# Mutating a nanobody against a Bifidobacterium HNH protein

The starting design was a 115-residue nanobody set against a patch of helix and loop on an HNH domain-containing protein from Bifidobacterium. Every structure and binding effect described here came from computation, not experiment.

Target sequence: MSRRKTDNPSKKTCDMVDSRDGYRCVRCGRSLYAVSGSRHHRMLRKQAPKSIKHNVENLILLCGSGDTGCHGYVHANPAESYGKGWMVKSYEIPASKPLLTFHGWVLLHHDGTMAPYRMEKS

Starting nanobody: QVQLVESGGALVQPGGSLRLSCAASGFTFSDYNMRWYRQAPGKEREWVAGMNKSGRLPSYEDSVKGRFTISRDDARNTVYLQMNSLKPEDTAVYYCNVKIGRSYWGQGTQVTVSS

This is the structural model for those sequences.
């Protein structure tokens, strides 16, 4: 009998993320039934503590992979990605970091829900 | 052995309706997302609609949104495509698809929309 250690989100977590994001890329809105996509960690795997790493609010659907589509775009443009919540700094909290989606700005909640967010102007 | 059998294609007038069915066998139907594609003469096969394994996350190609509805019945191992307000540009062979490592396709069912 083999025992596997895995550093991946649970099936339940993946299902919650897919449902929350409507199985679409959050950046461009393309259906992941039509194009390949992936679940992107907003706070990067190597930086995220276990209490955050695989939380639903740290995961978003993006089309493509690490070098293609919107997933590739997010990684290739870190300054923009941090500003738009596609990436989250290790000292920030994903549930408190606004995320720009093709529907507009949102906050992603720990329970798998989300709500519209209005960016404050200075 | 994965098998998908589409049915329900017919000749209809513009504005008409059809319901396509895809009977699935050879896999645990309730574990997989299901898709519809279509291929018009001289064109590449294009995605039309998809439905996740839970039955709650439908998605549609823009040109069919609002006119087509995908649904699934896990008790009958069947996925459906309800097509309303049909237009001549909907004329195509419609294919059911499941991805289990690789894609599996049915033989297709012909839909022709013509006056």
């Amino acid at each position: 009998m083999s025992r596997r250690k895995t550093d991946n989100p649970s099936k339940k977590t993946c299902d919650m993320v897919d449902s929350r994001d409507g199985y679409r890329c959050v950046r461009c809105g393309r259906s992941l039934y039509a194009v390949s996509g992936s679940r992107h960690h907003r706070m990067l795997r190597k930086q995220a503590p276990k209490s955050i790493k695989h939380n639903v609010e740290n995961l978003i659907l993006l089309c493509g992979s690490g070098d293609t589509g919107c997933h590739g775009y997010v990684h290739a443009n870190p300054a923009e990605s941090y500003g738009k919540g596609w990436m989250v700094k290790s000292y920030e909290i994903p549930a408190s970091k606004p995320l720009l989606t093709f529907h507009g700005w949102v906050l992603l909640h720990h329970d798998g829900t989300m709500a519209p967010y209005r960016m404050e102007k200075s | 052995q994965v098998q998908l059998v589409e049915s329900g294609g017919a000749l209809v007038q513009p504005g008409g309706s059809l319901r396509l069915s895809c009977a699935a066998s050879g896999f645990t139907f309730s574990d997989y997302n299901m898709r519809w594609y279509r291929q018009a003469p001289g064109k590449e096969r294009e995605w039309v609609a998809g439905m996740n394994k839970s039955g709650r996350l439908p998605s549609y190609e823009d040109s069919v949104k609002g006119r087509f509805t995908i649904s699934r019945d896990d008790a009958r191992n069947t996925v459906y495509l309800q097509m309303n307000s049909l237009k001549p540009e909907d004329t195509a062979v419609y294919y059911c698809n499941v991805k289990i490592g690789r894609s599996y396709w049915g033989q297709g069912t012909q839909v022709t929309v013509s006056s």

Residues are numbered sequentially along each chain, not by an antibody scheme.

The nanobody gathered around target Y33. Its N33, N52 and S59 lay against this tyrosine, while R35, N52 and L57 made backbone hydrogen bonds with it. Framework W47 covered target S31, Y33 and A34. Nanobody L57 also rested on target D18 and S19, S59 hydrogen-bonded to target S31, and framework K65 sat near the like-charged target R24.

All mutations below are in the nanobody, and each step was built on and compared with the best design so far.

## Step 1: M51→L and N52→S

With M51→L and N52→S in CDR2, predicted binding improved. Position 51 only grazed target Y33, as either methionine or leucine. The smaller serine at 52 gave up asparagine's packing against Y33 but kept the backbone hydrogen bond, suggesting that the packing was dispensable. Both mutations were carried forward, their separate contributions unknown.

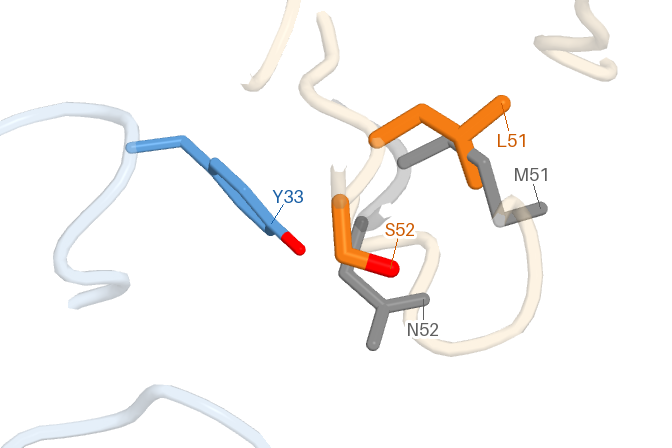
N52→S and M51→L beside target Y33, with old side chains in gray, new ones in orange and target residues in blue. The close-ups each come from a single predicted structure, whose polar contacts are dashed; the text counts only contacts that most of the models share.

## Step 2: N33→S, S52→R and K53→R

Combining N33→S in CDR1 with S52→R and K53→R in CDR2 reduced predicted binding. R52 formed salt bridges with target D15 and D18, and R53 with D15, but both also lay near positive target residues, R39 and K11 respectively. Nanobody S33 lost asparagine's hydrogen bond to target Y23 and most of its contact with Y33, and S59 lost its bond to target S31. These costs may have outweighed the salt bridges, and the variant was dropped.

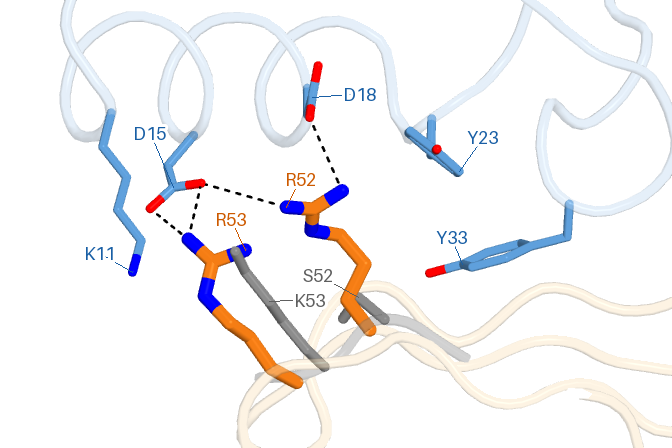
S52→R and K53→R with target K11, D15, D18, Y23 and Y33.

## Step 3: L51→Y and S59→G

Predicted binding was essentially unchanged by L51→Y and S59→G in CDR2. Tyrosine at 51 stayed marginal to the interface. Glycine at 59 gave up serine's hydrogen bonds to target R24 and S31 and its packing against Y33, while nanobody K53 no longer sat near target K11. Either serine's contacts were worth little or other changes offset their loss. Neither mutation was kept.

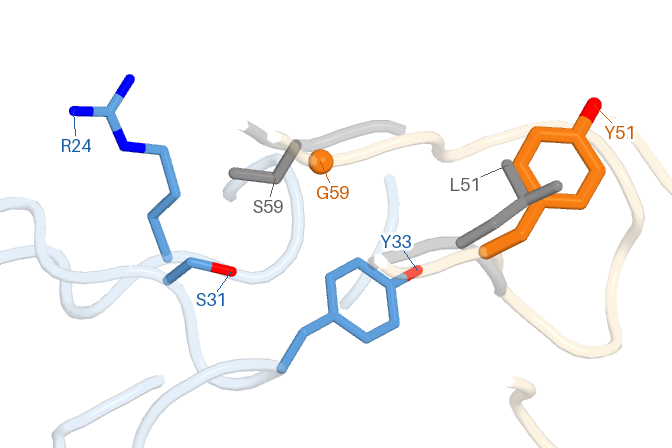
S59→G and L51→Y with target R24, S31 and Y33.

## Step 4: R35→L, L51→V and S52→F

R35→L in CDR1, together with L51→V and S52→F, sharply reduced predicted binding. The variant could not be placed reliably on the target, so its contacts are unknown. Leucine cannot make R35's side-chain hydrogen bond to the target Y33 backbone, and phenylalanine may have fitted poorly at 52. All three mutations were discarded.

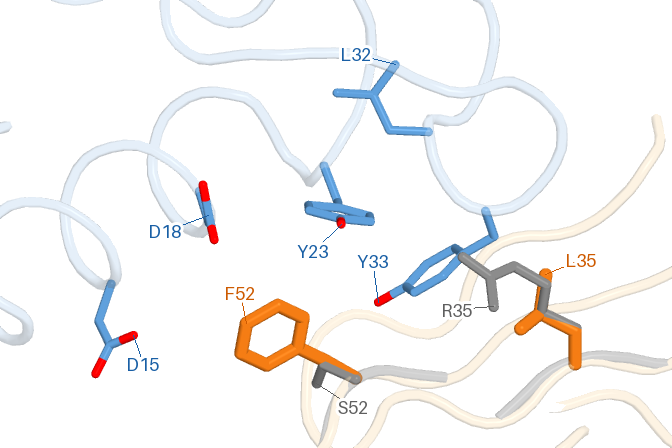
S52→F and R35→L, overlaid on the earlier design's pose, with target D15, D18, Y23, L32 and Y33.

## Step 5: L57→F, R102→E and S103→T

Predicted binding fell steeply with L57→F in CDR2 plus R102→E and S103→T in CDR3. No dependable binding arrangement emerged, and the variant was rejected. Only L57 had made steady contact, with target D18, S19 and Y33. A rigid ring there is a plausible culprit, although the charge reversal at 102 could have acted indirectly.

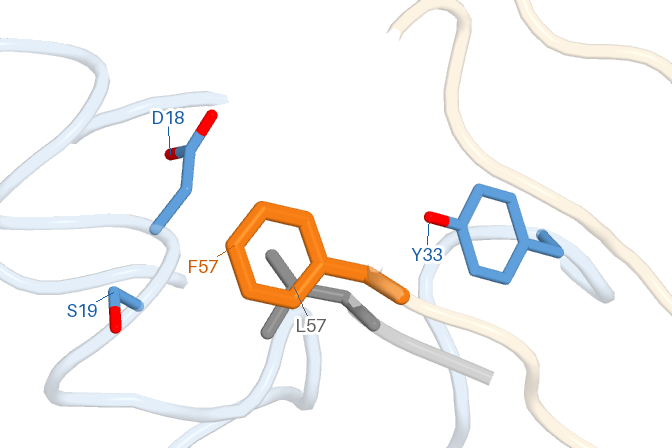
L57→F with target D18, S19 and Y33.

## Step 6: G50→Y and P58→Y

Two CDR2 tyrosines, G50→Y and P58→Y, greatly reduced predicted binding and were not kept. The original residues had only brushed target Y33, yet the variant's position became uncertain. Glycine permits tight packing and proline restrains the backbone, so either could have mattered through shape rather than direct contact.

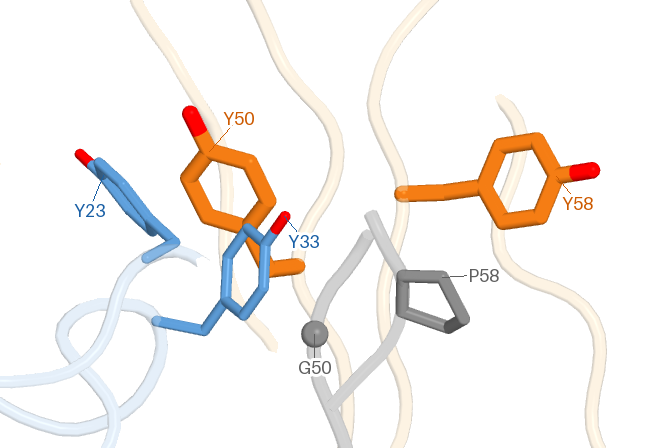
G50→Y and P58→Y with target Y23 and Y33.

## Step 7: G50→A and L51→I

G50→A and L51→I reduced predicted binding substantially. Both positions had been at the fringe of target Y33, so the old contacts do not explain why no reliable complex was found. Perhaps even a methyl group was too much at 50, or isoleucine's branching disturbed the strand. The pair was dropped.

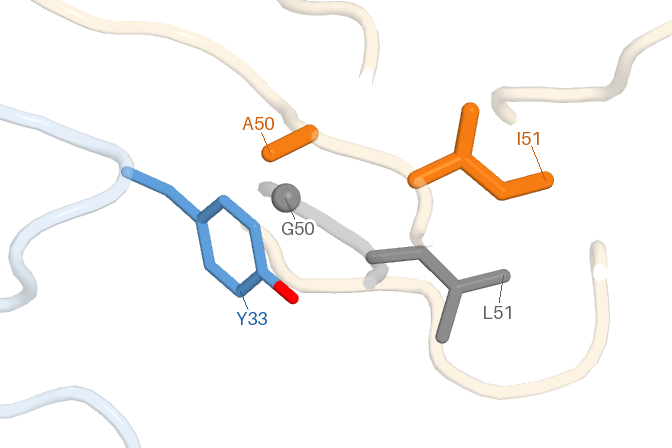
G50→A and L51→I beside target Y33.

## Step 8: L51→M, L57→Y and K99→N

After L51→M, L57→Y and the CDR3 mutation K99→N, predicted binding was much reduced. The variant lacked a trustworthy placement and was set aside. It restored the starting methionine, replaced the leucine lying on target D18 and S19 with a ring, and shortened the residue that had hydrogen-bonded to target S36. Their effects could not be separated.

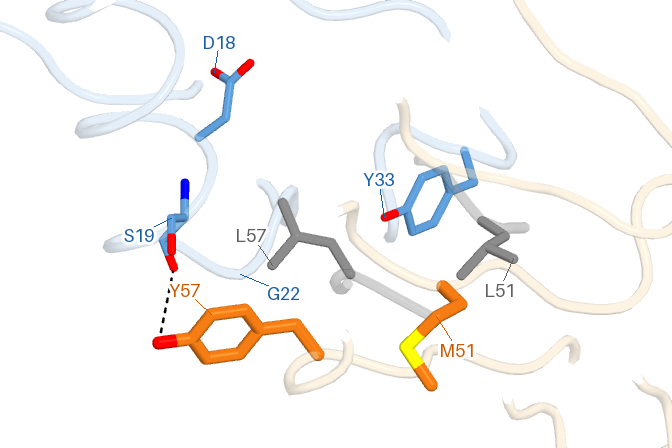
L57→Y and L51→M with target D18, S19, G22 and Y33.

## Step 9: G50→T, K53→S and P58→I

The CDR2 trio G50→T, K53→S and P58→I strongly reduced predicted binding. Removing K53 should have eased repulsion from target K11, but no benefit was visible, and the binding mode became unclear. Replacing the glycine and proline may have disrupted CDR2's shape. None was retained.

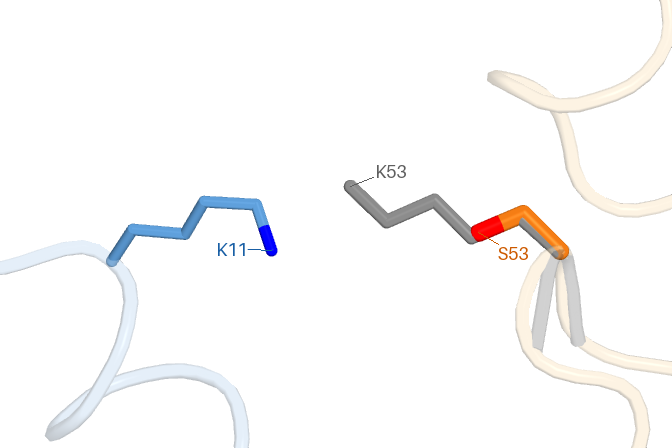
K53→S, overlaid on the earlier design's pose, near target K11.

## Step 10: R35→H and G50→F

A large reduction in predicted binding followed R35→H and G50→F. Histidine is shorter than the arginine that had reached the target Y33 backbone, and phenylalanine added bulk where there had been no side chain. Crowding was possible, but the modelled complex was too uncertain to show it. The best design so far stood.

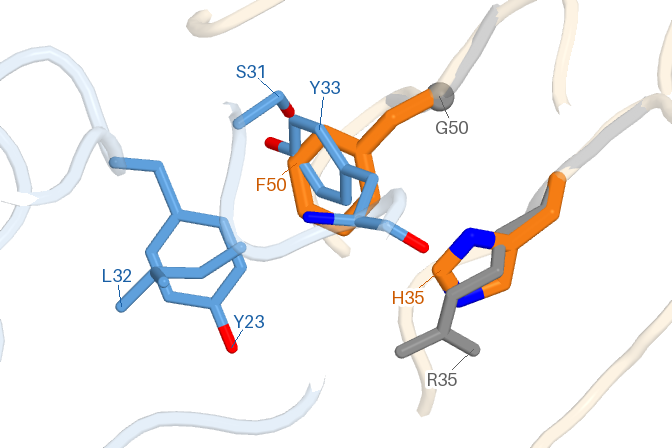
R35→H and G50→F, overlaid on the earlier design's pose, with target Y23, S31, L32 and Y33.

## Step 11: R35→N and S59→N

R35→N and S59→N greatly improved predicted binding. Nanobody N59 hydrogen-bonded to target S31 and the G22 backbone, and lay against R24, S31 and Y33. Meanwhile N35 lost arginine's bond to the target Y33 backbone, and K99 lost its bond to target S36. The contacts point to asparagine's longer reach at 59 as the likely gain, though it was not tested alone. Both mutations were carried forward, showing that R35 was not indispensable.

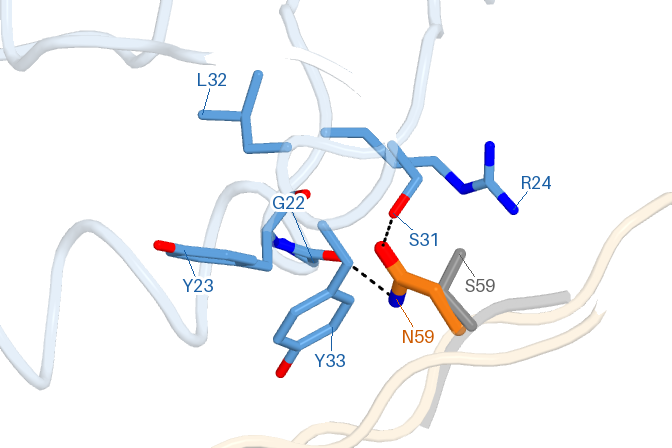
S59→N with target G22, Y23, R24, S31, L32 and Y33.

## Step 12: D31→S, N35→R and N59→L

Predicted binding improved with D31→S in CDR1, N35→R and N59→L. Leucine at 59 traded asparagine's hydrogen bonds for packing that extended to target Y23, alongside R24, S31 and Y33. A nonpolar side chain plausibly suits these tyrosine rings and the hydrocarbon stem of R24.

The restored R35 again bonded to the target Y33 backbone, and hydrogen bonds returned from nanobody N33 to target Y23 and from K99 to target S36. Nanobody position 31 made no lasting contact before or after. All three mutations were kept, with the credit unresolved.

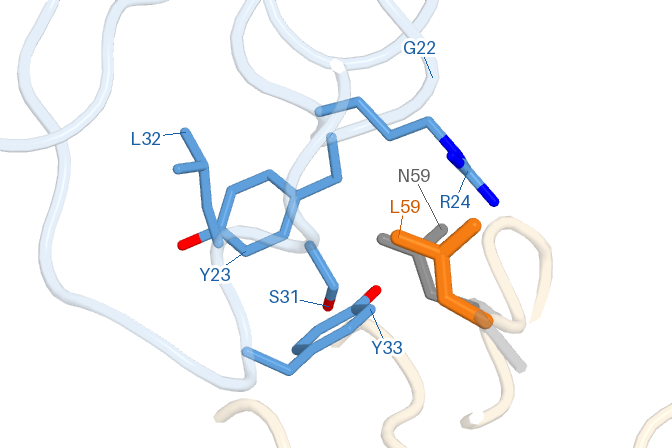
N59→L with target G22, Y23, R24, S31, L32 and Y33.

## Step 13: R35→S, L51→F and L59→V

R35→S, L51→F and L59→V brought a severe reduction in predicted binding, leaving no credible placement. Serine was probably too short to reach the target Y33 backbone, and valine may have covered less of target Y23 and R24 than leucine had. The added ring at 51 could also have contributed. The variant was discarded.

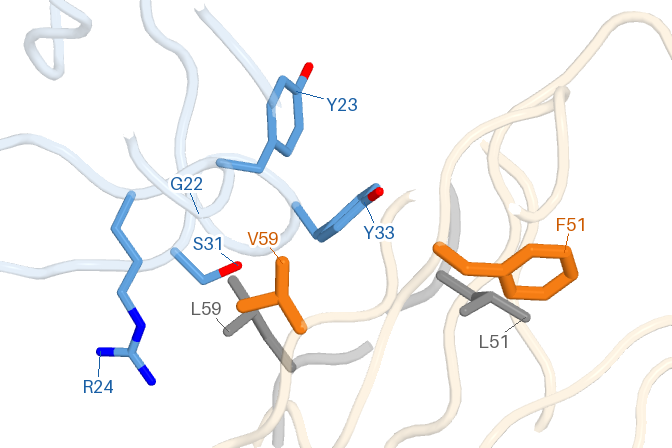
L59→V and L51→F with target G22, Y23, R24, S31 and Y33.

## Step 14: G50→F and S52→K

With G50→F and S52→K, predicted binding dropped heavily. Lysine might have reached target D15 or D18, as arginine did in step 2, but no reliable structure supported this. Two large residues where small ones had bordered target Y33 may have obstructed its approach. Neither was kept.

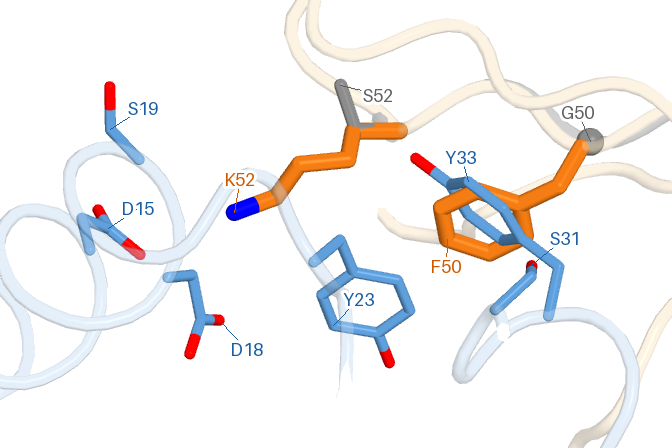
G50→F and S52→K, overlaid on the earlier design's pose, with target D15, D18, S19, Y23, S31 and Y33.

## Step 15: G50→S, L51→F and L59→R

G50→S, L51→F and L59→R left predicted binding greatly reduced and the complex poorly defined. Arginine put a positive charge where leucine had lain against target R24, inviting repulsion, but the loss of G50 was an equally plausible cause. The mutations were rejected.

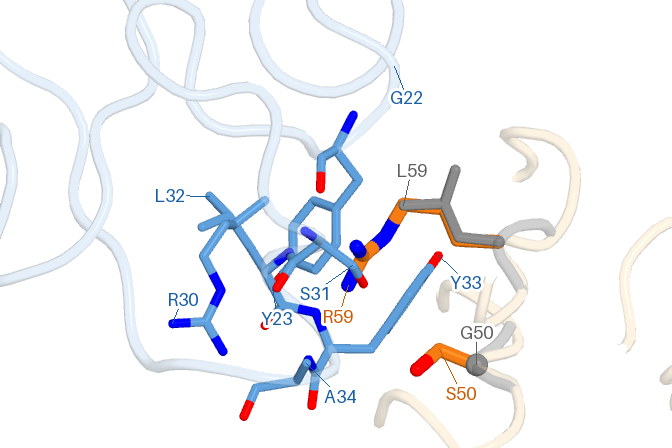
L59→R and G50→S, overlaid on the earlier design's pose, with target G22, Y23, R30, S31, L32, Y33 and A34.

## Step 16: L51→M and L57→Y

L51→M and L57→Y reduced predicted binding by a wide margin. Position 51 still only skimmed target Y33. Y57 preserved leucine's contact with target S19 and backbone bond to Y33, and even added a hydrogen bond to S19. The contacts therefore do not explain the loss, and the pair was dropped.

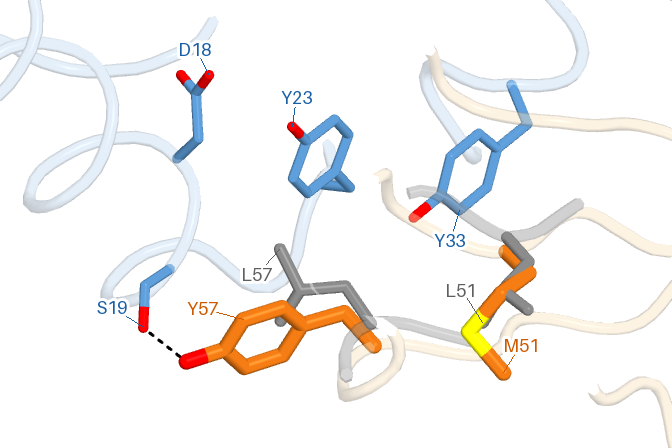
L57→Y and L51→M with target D18, S19, Y23 and Y33.

## The resulting design

The best design overall came from step 12 and carried D31→S, M51→L, N52→S and S59→L. Its interface was modelled with confidence, and predicted binding was greatly improved over the start.

Final nanobody: QVQLVESGGALVQPGGSLRLSCAASGFTFSSYNMRWYRQAPGKEREWVAGLSKSGRLPLYEDSVKGRFTISRDDARNTVYLQMNSLKPEDTAVYYCNVKIGRSYWGQGTQVTVSS

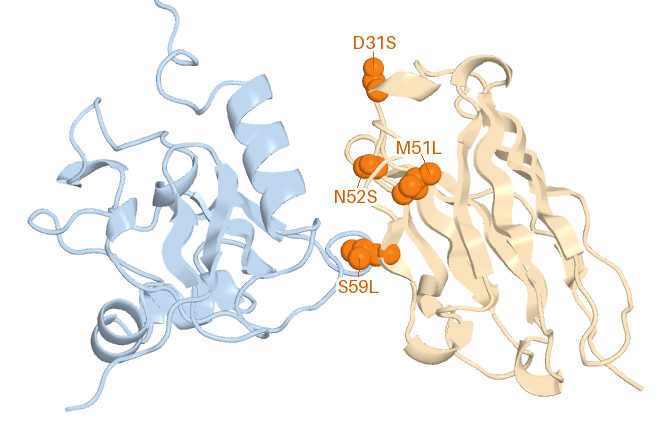
The whole final complex, with the target in pale blue, the nanobody in pale orange and side chains that differ from the start as orange spheres.

## What this target wants

The predictions favored a binder that enclosed target Y33. Nanobody N33, R35, W47 and L59 supplied side-chain packing, while R35, S52 and L57 made backbone hydrogen bonds with it. At the edges, N33 bonded to target Y23 and K99 to target S36.

Position 59 appeared to offer the most room for gain, favoring a medium-sized side chain against target R24, S31 and Y33: asparagine with its hydrogen bonds, or leucine, which also reached Y23. The favored designs had a small serine at 52, leucine at 51 and 57, and arginine or asparagine at 35.

The predictions argued against replacing G50 or P58, placing aromatic rings at 57, or putting large residues at 52. Every such variant had reduced predicted binding, although each carried other mutations too. New salt bridges or hydrogen bonds were not enough by themselves, and preserving the fit around target Y33 appeared to matter more.